The target is a 4'-phosphopantetheinyl transferase superfamily protein from Lactobacillaceae.

Target sequence: MIIGIGTDIQEIKRIENILIKYDQLVIGEIYSREEWTSIFNSKTPYLKATILFSMKESVTKAMGTGFRGFKFSDIVVEFGDKINIKILPNNLYEYKHANFHCTFSYSESLVYTTVILERKHA

Starting nanobody, numbered sequentially rather than by an antibody scheme: EVQLVESGGGLVQAGGSLRLSCAASGSTFSTLLMGWYRQAPGKQRVVVASILSSGSIKYSNSVKGRFTISRDNAKNTVYLQMNSLKPEDTAVYYCWLLDRGLNEYWGQGTQVTVSS

Folding the sequences together gives this model.
């Protein structure tokens, strides 16, 4: 059963400007240490940072009112065979048996992300 | 859209105190950071103090030990207690807010004038 959908669009230049302006204390509220390391080591760091940020926005929109008291760095986006979402600390019981279906597209200037939140029924 | 309303500015003698307030309203995103910039006549706007939603606080070197930033999360309001004021603190003080959506907002500014 689909229980949420979120979509988000971001300008890459806007995220670049934020990352230049603010220090590591602010950046640590947005990205986990592992995500930031991945951004720093990327050939296109501002594109990757924008995809990660936009994905977190789409996740919170798909979760609706269930996301509060957490930093964006608590939403960890992992790239592998598919995009995996991990929410830290791992104590959001209403999403224990839920799947995040995530995708993105981009141009030279924009990133677009979509997240569908699905809960399995017995 | 977020609206920031500053108050508490004015004229004060050197060595005196003022307390600035800034109330935020109208956002669907939670606040990541609030703080204060100032702009002296003929100079660029510079940071004075900031407070993150996590509680972390940062001061410029020129105000450390004299200024105290604090936040009332229930009222979504940030305060700047300014003690031991000096003529070089004379500036327009701007409240600023960064929300979780990475949108930046600025208040209209409040004048602080410190006479010698």
């Amino acid at each position: 059963m689909i229980i949420g959908i979120g979509t988000d669009i971001q300008e890459i230049k806007r995220i670049e400007n934020i990352l230049i302006k603010y220090d590591q204390l602010v950046i640590g509220e947005i990205y986990s240490r592992e995500e930031w390391t991945s951004i720093f080591n990327s050939k296109t760091p501002y594109l990757k940072a924008t995809i990660l940020f936009s994905m977190k926005e789409s996740v919170t929109k798909a979760m609706g009112t269930g996301f509060r008291g957490f930093k964006f760095s608590d939403i960890v986006v992992e790239f592998g065979d598919k995009i995996n979402i991990k929410i830290l600390p791992n104590n959001l019981y209403e999403y224990k048996h839920a799947n995040f279906h995530c995708t993105f597209s981009y141009s030279e200037s924009l990133v677009y992300t979509t997240v569908i939140l699905e809960r399995k029924h017995a | 859209e977020v609206q920031l309303v500053e108050s508490g500015g004015g004229l004060v003698q050197a060595g005196g105190s003022l307390r600035l307030s800034c109330a935020a309203s109208g956002s669907t995103f939670s606040t990541l950071l609030m703080g204060w910039y100032r702009q002296a006549p003929g100079k660029q706007r510079v940071v004075v103090a900031s407070i993150l939603s996590s509680g972390s606080i940062k001061y410029s070197n020129s105000v450390k030990g004299r200024f105290t930033i604090s936040r009332d999360n229930a009222k979504n309001t940030v305060y700047l207690q300014m003690n031991s004021l000096k003529p070089e603190d004379t500036a327009v003080y701007y409240c600023w807010l960064l929300d979780r959506g990475l949108n930046e907002y600025w208040g209209q500014g409040t004048q602080v004038t410190v006479s010698s």

All structures and binding outcomes here are computed, and none has been measured.

In a word, the prediction for F29R+L32R+L52M+R100W is worse, and by a wide margin. In the parent, meaning the best design so far, L32 and L52 lie against target E29, while R100 hydrogen-bonds to the backbone of target F70. Tryptophan may be unable to reproduce that bond, but the mutant cannot be placed reliably, so the cause stays open.

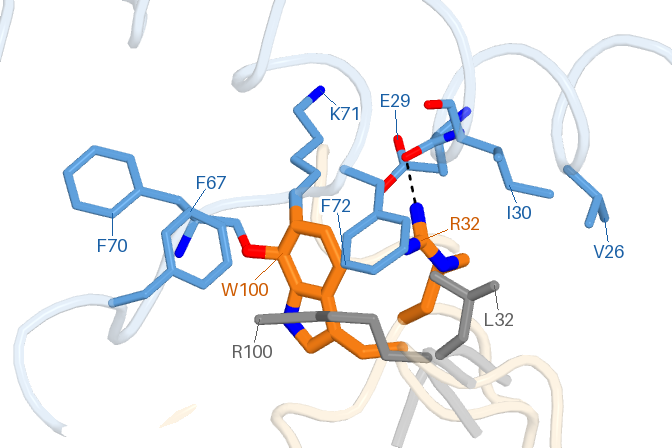
R100W and L32R near target E29, F70 and F72, with old side chains gray, new ones orange and target residues blue. These views use one predicted model apiece and draw its polar contacts as dashes; some don't hold up in repeat predictions, and the text doesn't count them.

For F29K+L98V+G101K+N103Q, the predicted outcome is a large loss of affinity. The parent's CDR3 rests L98 on target Y22 and bonds to target R14 through the backbone of G101. Valine has less reach and lysine restricts the backbone more than glycine, though no dependable structure emerges to test either explanation.

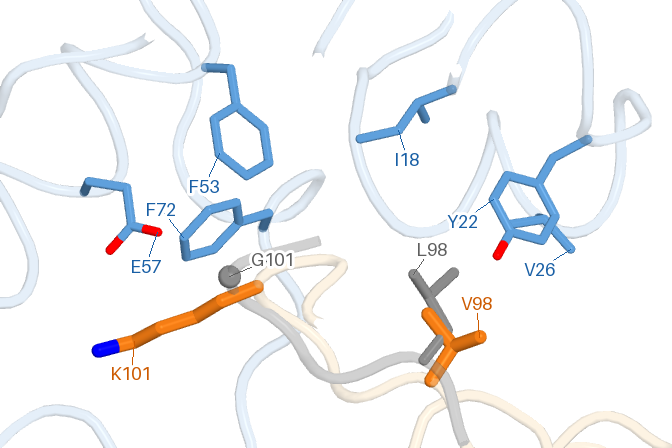
G101K and L98V beside target I18, Y22 and F53.

With L32Y+S53D+R100M+L102Q, the binder's predicted affinity falls sharply, and its position becomes uncertain. Binder L102 sits among target I18, I30 and F53, greasy surroundings that probably suit glutamine poorly. S53D could also bring a negative charge near target E29.

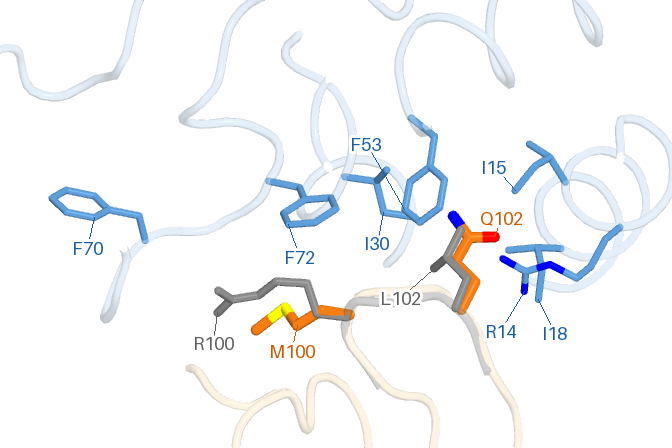
L102Q and R100M, overlaid on the parent's pose, near target I18, I30, F53 and F72.

With L98F+E104F, computed binding comes out far weaker than for the parent. Both original residues touch target Y22, and E104 also hydrogen-bonds to it and forms a salt bridge with target K21. Phenylalanine can make neither polar interaction. Where the new rings would settle is unresolved.

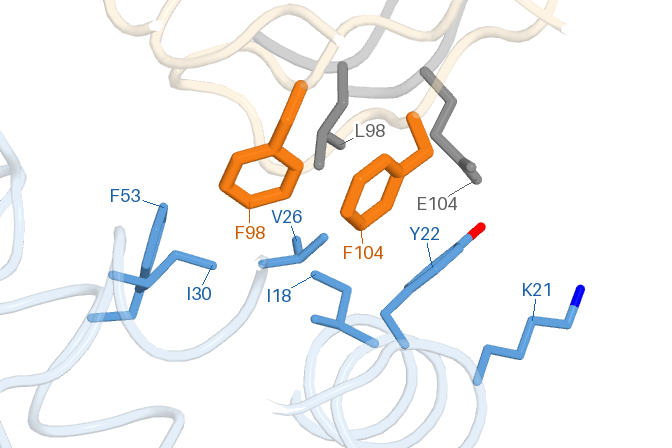
E104F and L98F with target K21 and Y22.

Modelled with the target, L52T+S54D+L102A+E104D is seemingly a much stronger binder, and it becomes the parent. In CDR3, A102 keeps touching target R14 and F53 but gives up leucine's contacts with I18 and I30, while D104 preserves the bonds to target K21 and Y22. In CDR2, T52 leaves target L25 and V26 to lie against E29 and K71, and D54 trades a hydrogen bond to target E29 for contact with G69 and F70.

The whole nanobody shifts, taking its L32 from target E29 to the aromatic F53 and F72, a more natural home for leucine. The smaller side chains may permit this move, but none can be credited alone.

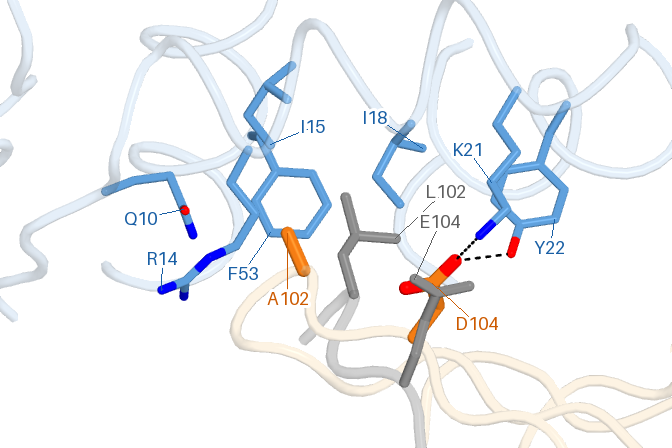
L102A and E104D with target R14, K21, Y22 and F53.

Against the target, S50T+D54L+I57T is predicted to perform better than the parent, and it is carried forward. T50 rests on target L25, which serine only grazed. L54 stays on the target's G69 and F70 loop without placing an acid near target D74. Either change could help, whereas binder position 57 makes no lasting contact before or after.

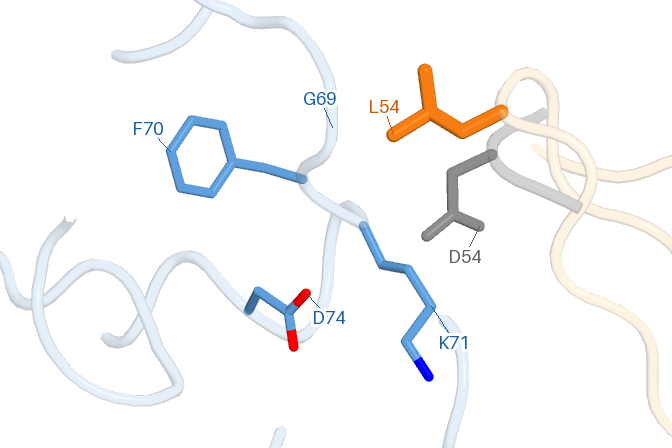
D54L beside target G69, F70 and D74.

If I had to sum up the prediction for L33Y+D99Y+D104Y, it would be much worse. The parent's L33 fits against target V26 and E29, and its D104 pairs with target K21. Tyrosines add bulk and remove that charge pairing, which may be why no convincing complex is found.

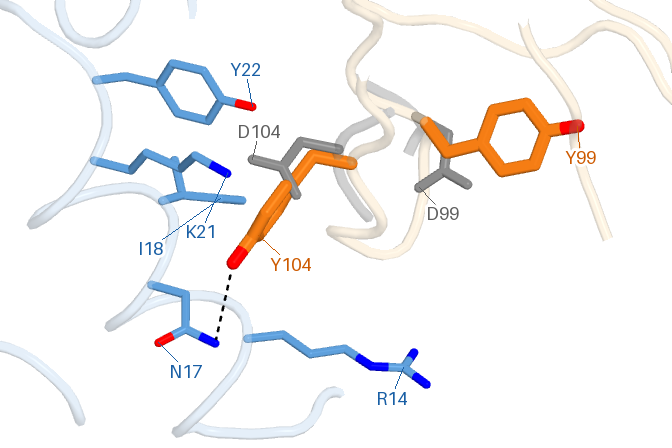
D104Y and D99Y near target R14, K21 and Y22.

For L32I+L33G, the expected result is a steep loss of affinity, with no trustworthy placement. These CDR1 leucines cover target F53 and F72, and V26 and E29, respectively. Isoleucine branches closer to the backbone and glycine has no side chain, so either could spoil the fit.

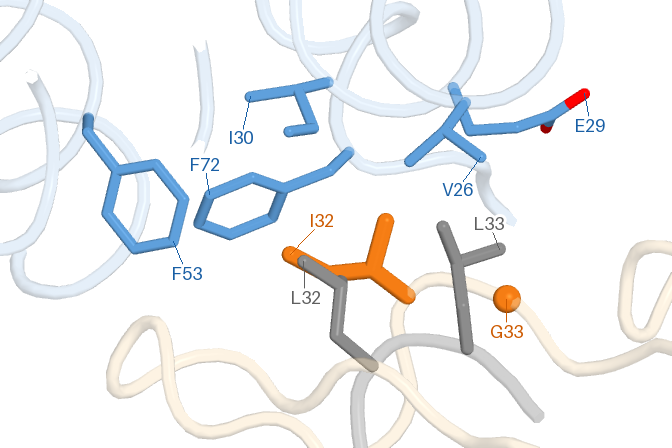
L32I and L33G with target V26, E29, F53 and F72.

With L54M+L98P, modelled affinity drops a long way. L54 lies on target G69 and F70, while L98 only brushes target I18, V26 and I30. Methionine is a mild substitution, whereas proline could distort CDR3, but without a reliable structure this is conjecture.

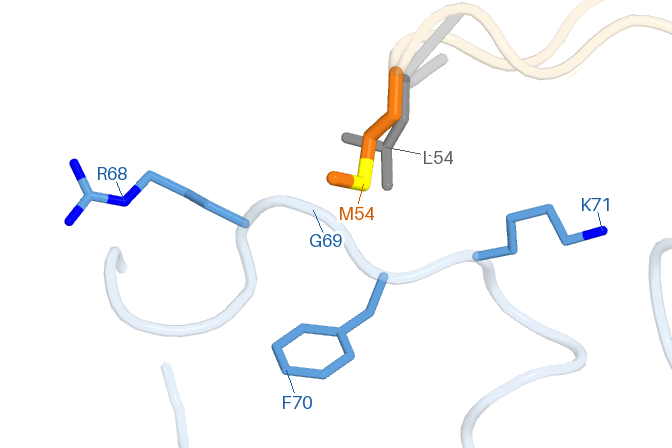
L54M, superimposed on the parent's pose, beside target G69 and F70.

With L32S+L54K+D104L, predicted binding comes out much weaker than the parent's, and the arrangement is unclear. Serine offers little to replace L32 against target F53 and F72. Leucine at 104 can neither pair with target K21 nor hydrogen-bond to Y22, so both nonpolar and polar contacts probably suffer.

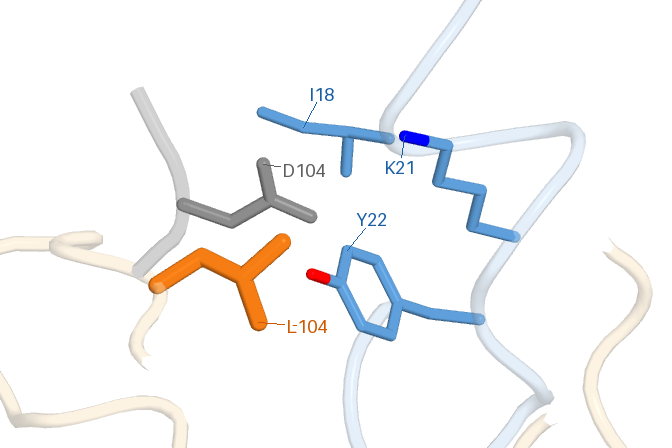
D104L with target I18, K21 and Y22.

The T50L+S53T mutant, modelled in complex, appears to be a stronger binder and becomes the parent. L50 keeps the contact with target L25 and extends to V26, while T53 only skims target G69 and F70. Fuller coverage of a hydrophobic helix surface is a plausible reason for the gain.

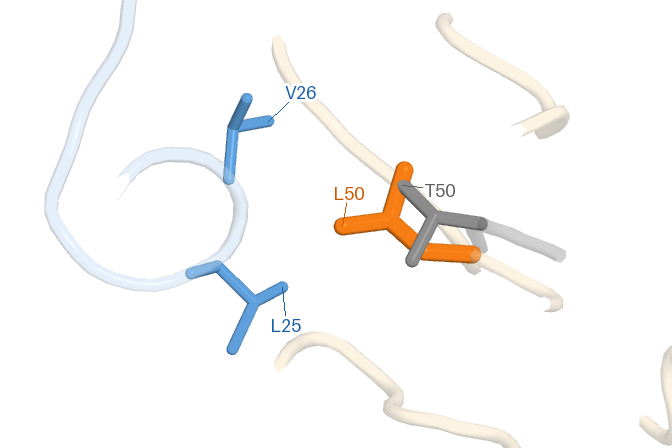
T50L against target L25 and V26.

The D99I+D104Y form is computed to perform far worse than the parent. Y104 lies against target I18 and Y22 but loses the salt bridge to K21 and the hydrogen bond to Y22, and I99 finds no stable partner. A new backbone bond from binder G101 to target E57 does not rescue the mutant. Packing seems a poor substitute for the acid at 104, though position 99 may contribute.

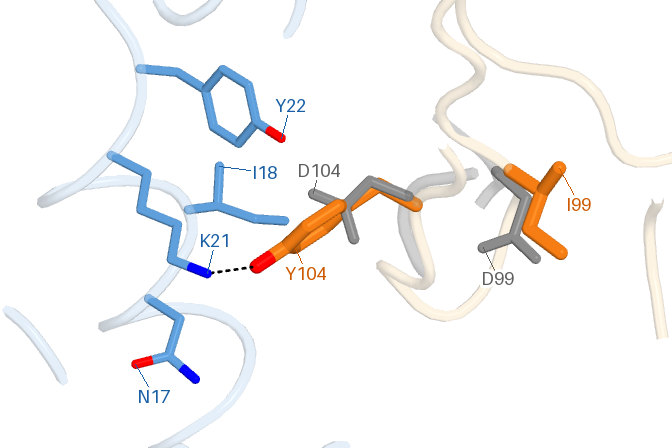
D104Y and D99I near target I18, K21 and Y22.

In a word, M34N+T53S+L54D is predicted to be neutral, so the parent stays. S53 gains a hydrogen bond to the backbone of target F70, while D54 still touches target G69 but approaches the like charge of D74. These effects may cancel, or each may be small. Binder position 34 has no steady contact either way.

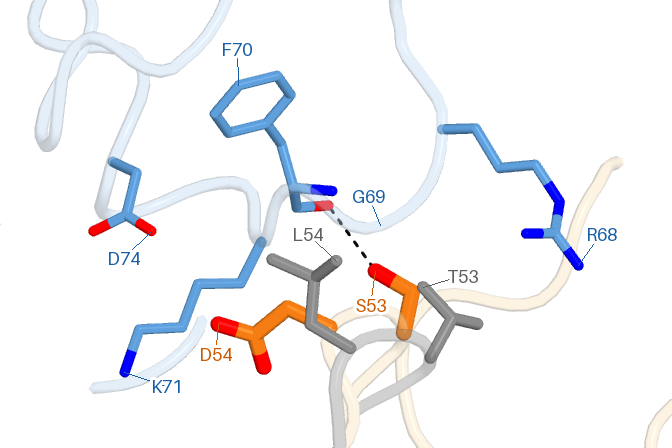
L54D and T53S beside target G69, F70 and D74.

For L50I+L98D+G101S+D104K, the predicted outcome is a heavy loss of affinity, with no well-defined complex. Aspartate replaces a leucine that now touches target I30, and lysine would face the positive target K21. Serine might also disturb the backbone bonds from G101 to target Q10 and R14.

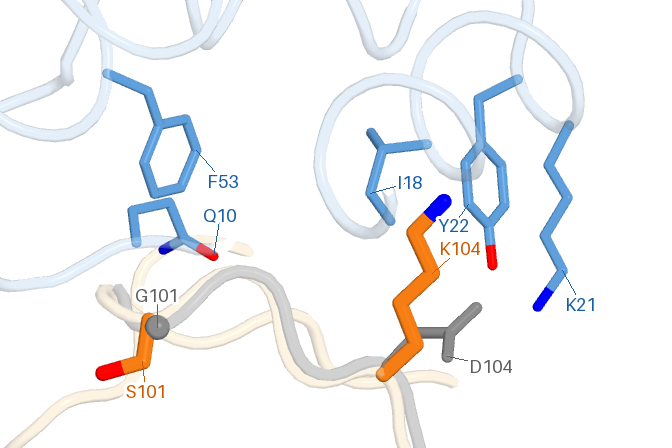
D104K and G101S, laid onto the parent's pose, with target Q10, K21 and Y22.

With L32N+R100S+G101P+D104S, expected affinity falls steeply, and the binder finds no settled position. The edits remove the charges that pair R100 with target E57 and D104 with target K21, and swap the leucine on target F53 and F72 for a polar residue. Proline also lacks glycine's backbone NH and flexibility. Any of these could be costly.

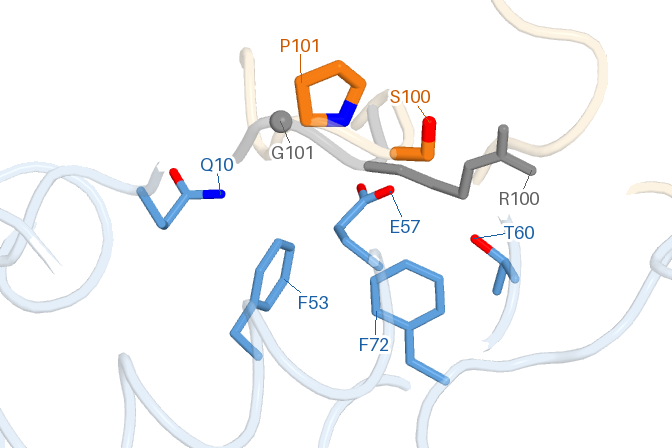
R100S and G101P near target Q10, E57 and F72.

With T53S+L54D, computed binding comes out about equal to the parent, which is retained. S53 now bonds to the backbone of target F67, and D54 touches target F70, again near D74. The similar result with M34N suggests that edit matters little. Since both reversals are tolerated together, position 50 looks the likelier source of the gains made alongside D54L and S53T.

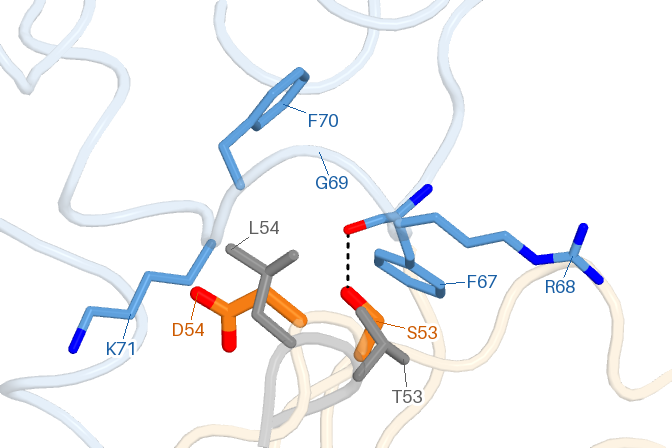
L54D and T53S with target F67, G69 and F70.

Modelled with the target, L33Q+T52I+L54W+D99N is seemingly a weaker binder. Q33 leaves target E29 to bond with the backbone of V26, I52 meets target E29, and W54 adds contact with target R68. Elsewhere, binder K58 stops packing against target E29, and binder N103 loses its hydrogen bond to target R14. Those indirect losses may outweigh the local gains.

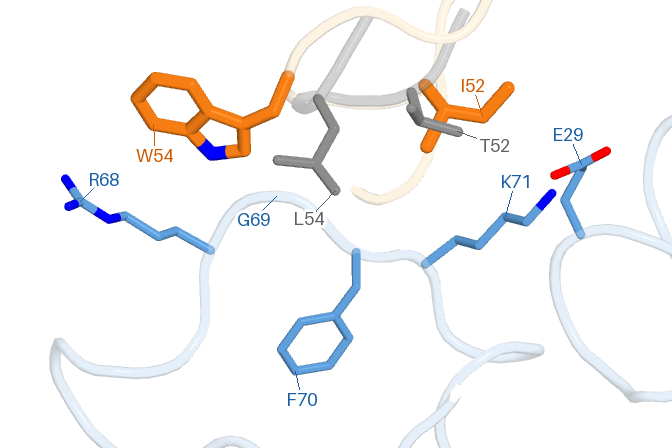
L54W and T52I near target E29, R68 and G69.

Against the target, L32I+L33A+L54S+A102L is predicted to fare far worse than the parent. The binder shifts and resumes several starting contacts: L102 with target I18 and I30, and S54 with target E29. I32 abandons target F53 and F72, binder V47 and L50 lose target L25, and binder Y37 loses target Y22. This fits the idea that a small residue at 102 allows the more favorable pose, without isolating it.

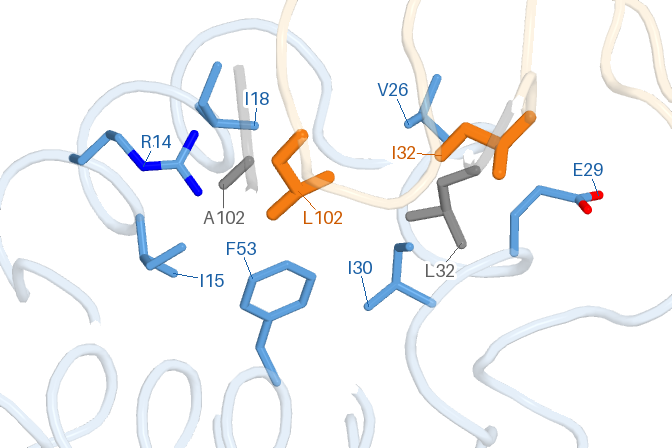
A102L and L32I with target I18, E29, I30 and F53.

My one word for the prediction on L50M+S56K+Y59W+L98I would be worse. M50 adds contact with target E29, K56 reaches target G69, W59 still only grazes target L25, and I98 moves from target I30 to I18 and Y22. Meanwhile, binder W96 loses its hydrogen bond to target Y22 and binder R100 comes off target F72, which may explain the decline.

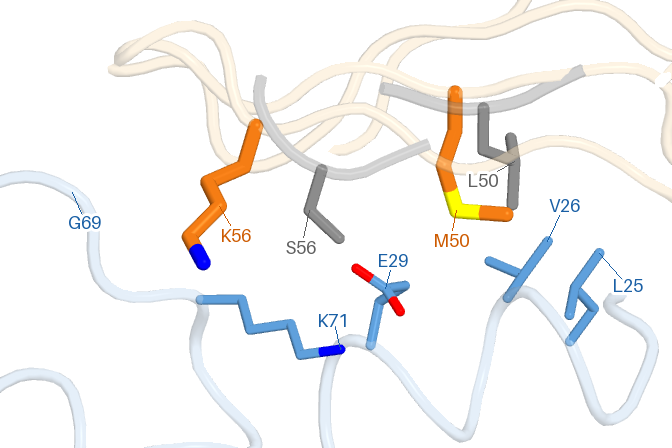
L50M and S56K beside target L25, V26, E29 and G69.

The best design overall is therefore the parent established by T50L+S53T. It carries S50L+L52T+S53T+S54L+I57T+L102A+E104D relative to the start, is predicted to bind far better, and has a confidently modelled interface.

Final sequence: EVQLVESGGGLVQAGGSLRLSCAASGSTFSTLLMGWYRQAPGKQRVVVALITTLGSTKYSNSVKGRFTISRDNAKNTVYLQMNSLKPEDTAVYYCWLLDRGANDYWGQGTQVTVSS

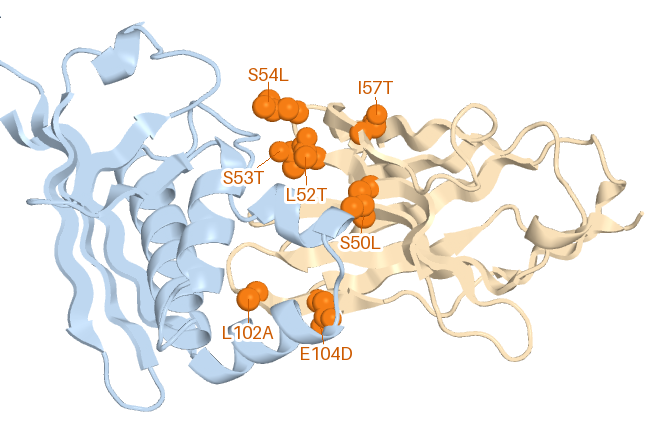
The final complex, with the target pale blue, the binder pale orange and side chains that differ from the start as orange spheres.

The predictions favor a binder that covers the target's hydrophobic helix surfaces with aliphatic side chains: L32 on target F53 and F72, V47 and L50 on target L25, L50 also on V26, and L98 on target I30. Binder L33 rests against target E29, and the binder's aromatic Y37, W96 and W106 gather around target Y22.

They also favor matched charges, with an acid at binder 104 for target K21 and Y22, R100 for target E57, and K58 for target E29. Near target R14, the preferred CDR3 has glycine at 101, a small alanine at 102 and a hydrogen-bonding asparagine at 103. Binder positions 53 and 54 appear more forgiving.

The changes to avoid, as far as grouped edits can show, are removing the acid at 104, replacing the leucines at 32 and 33, putting proline or a charge at 98, and altering R100 or G101. A new contact is expected to be worth little if making it costs these established ones.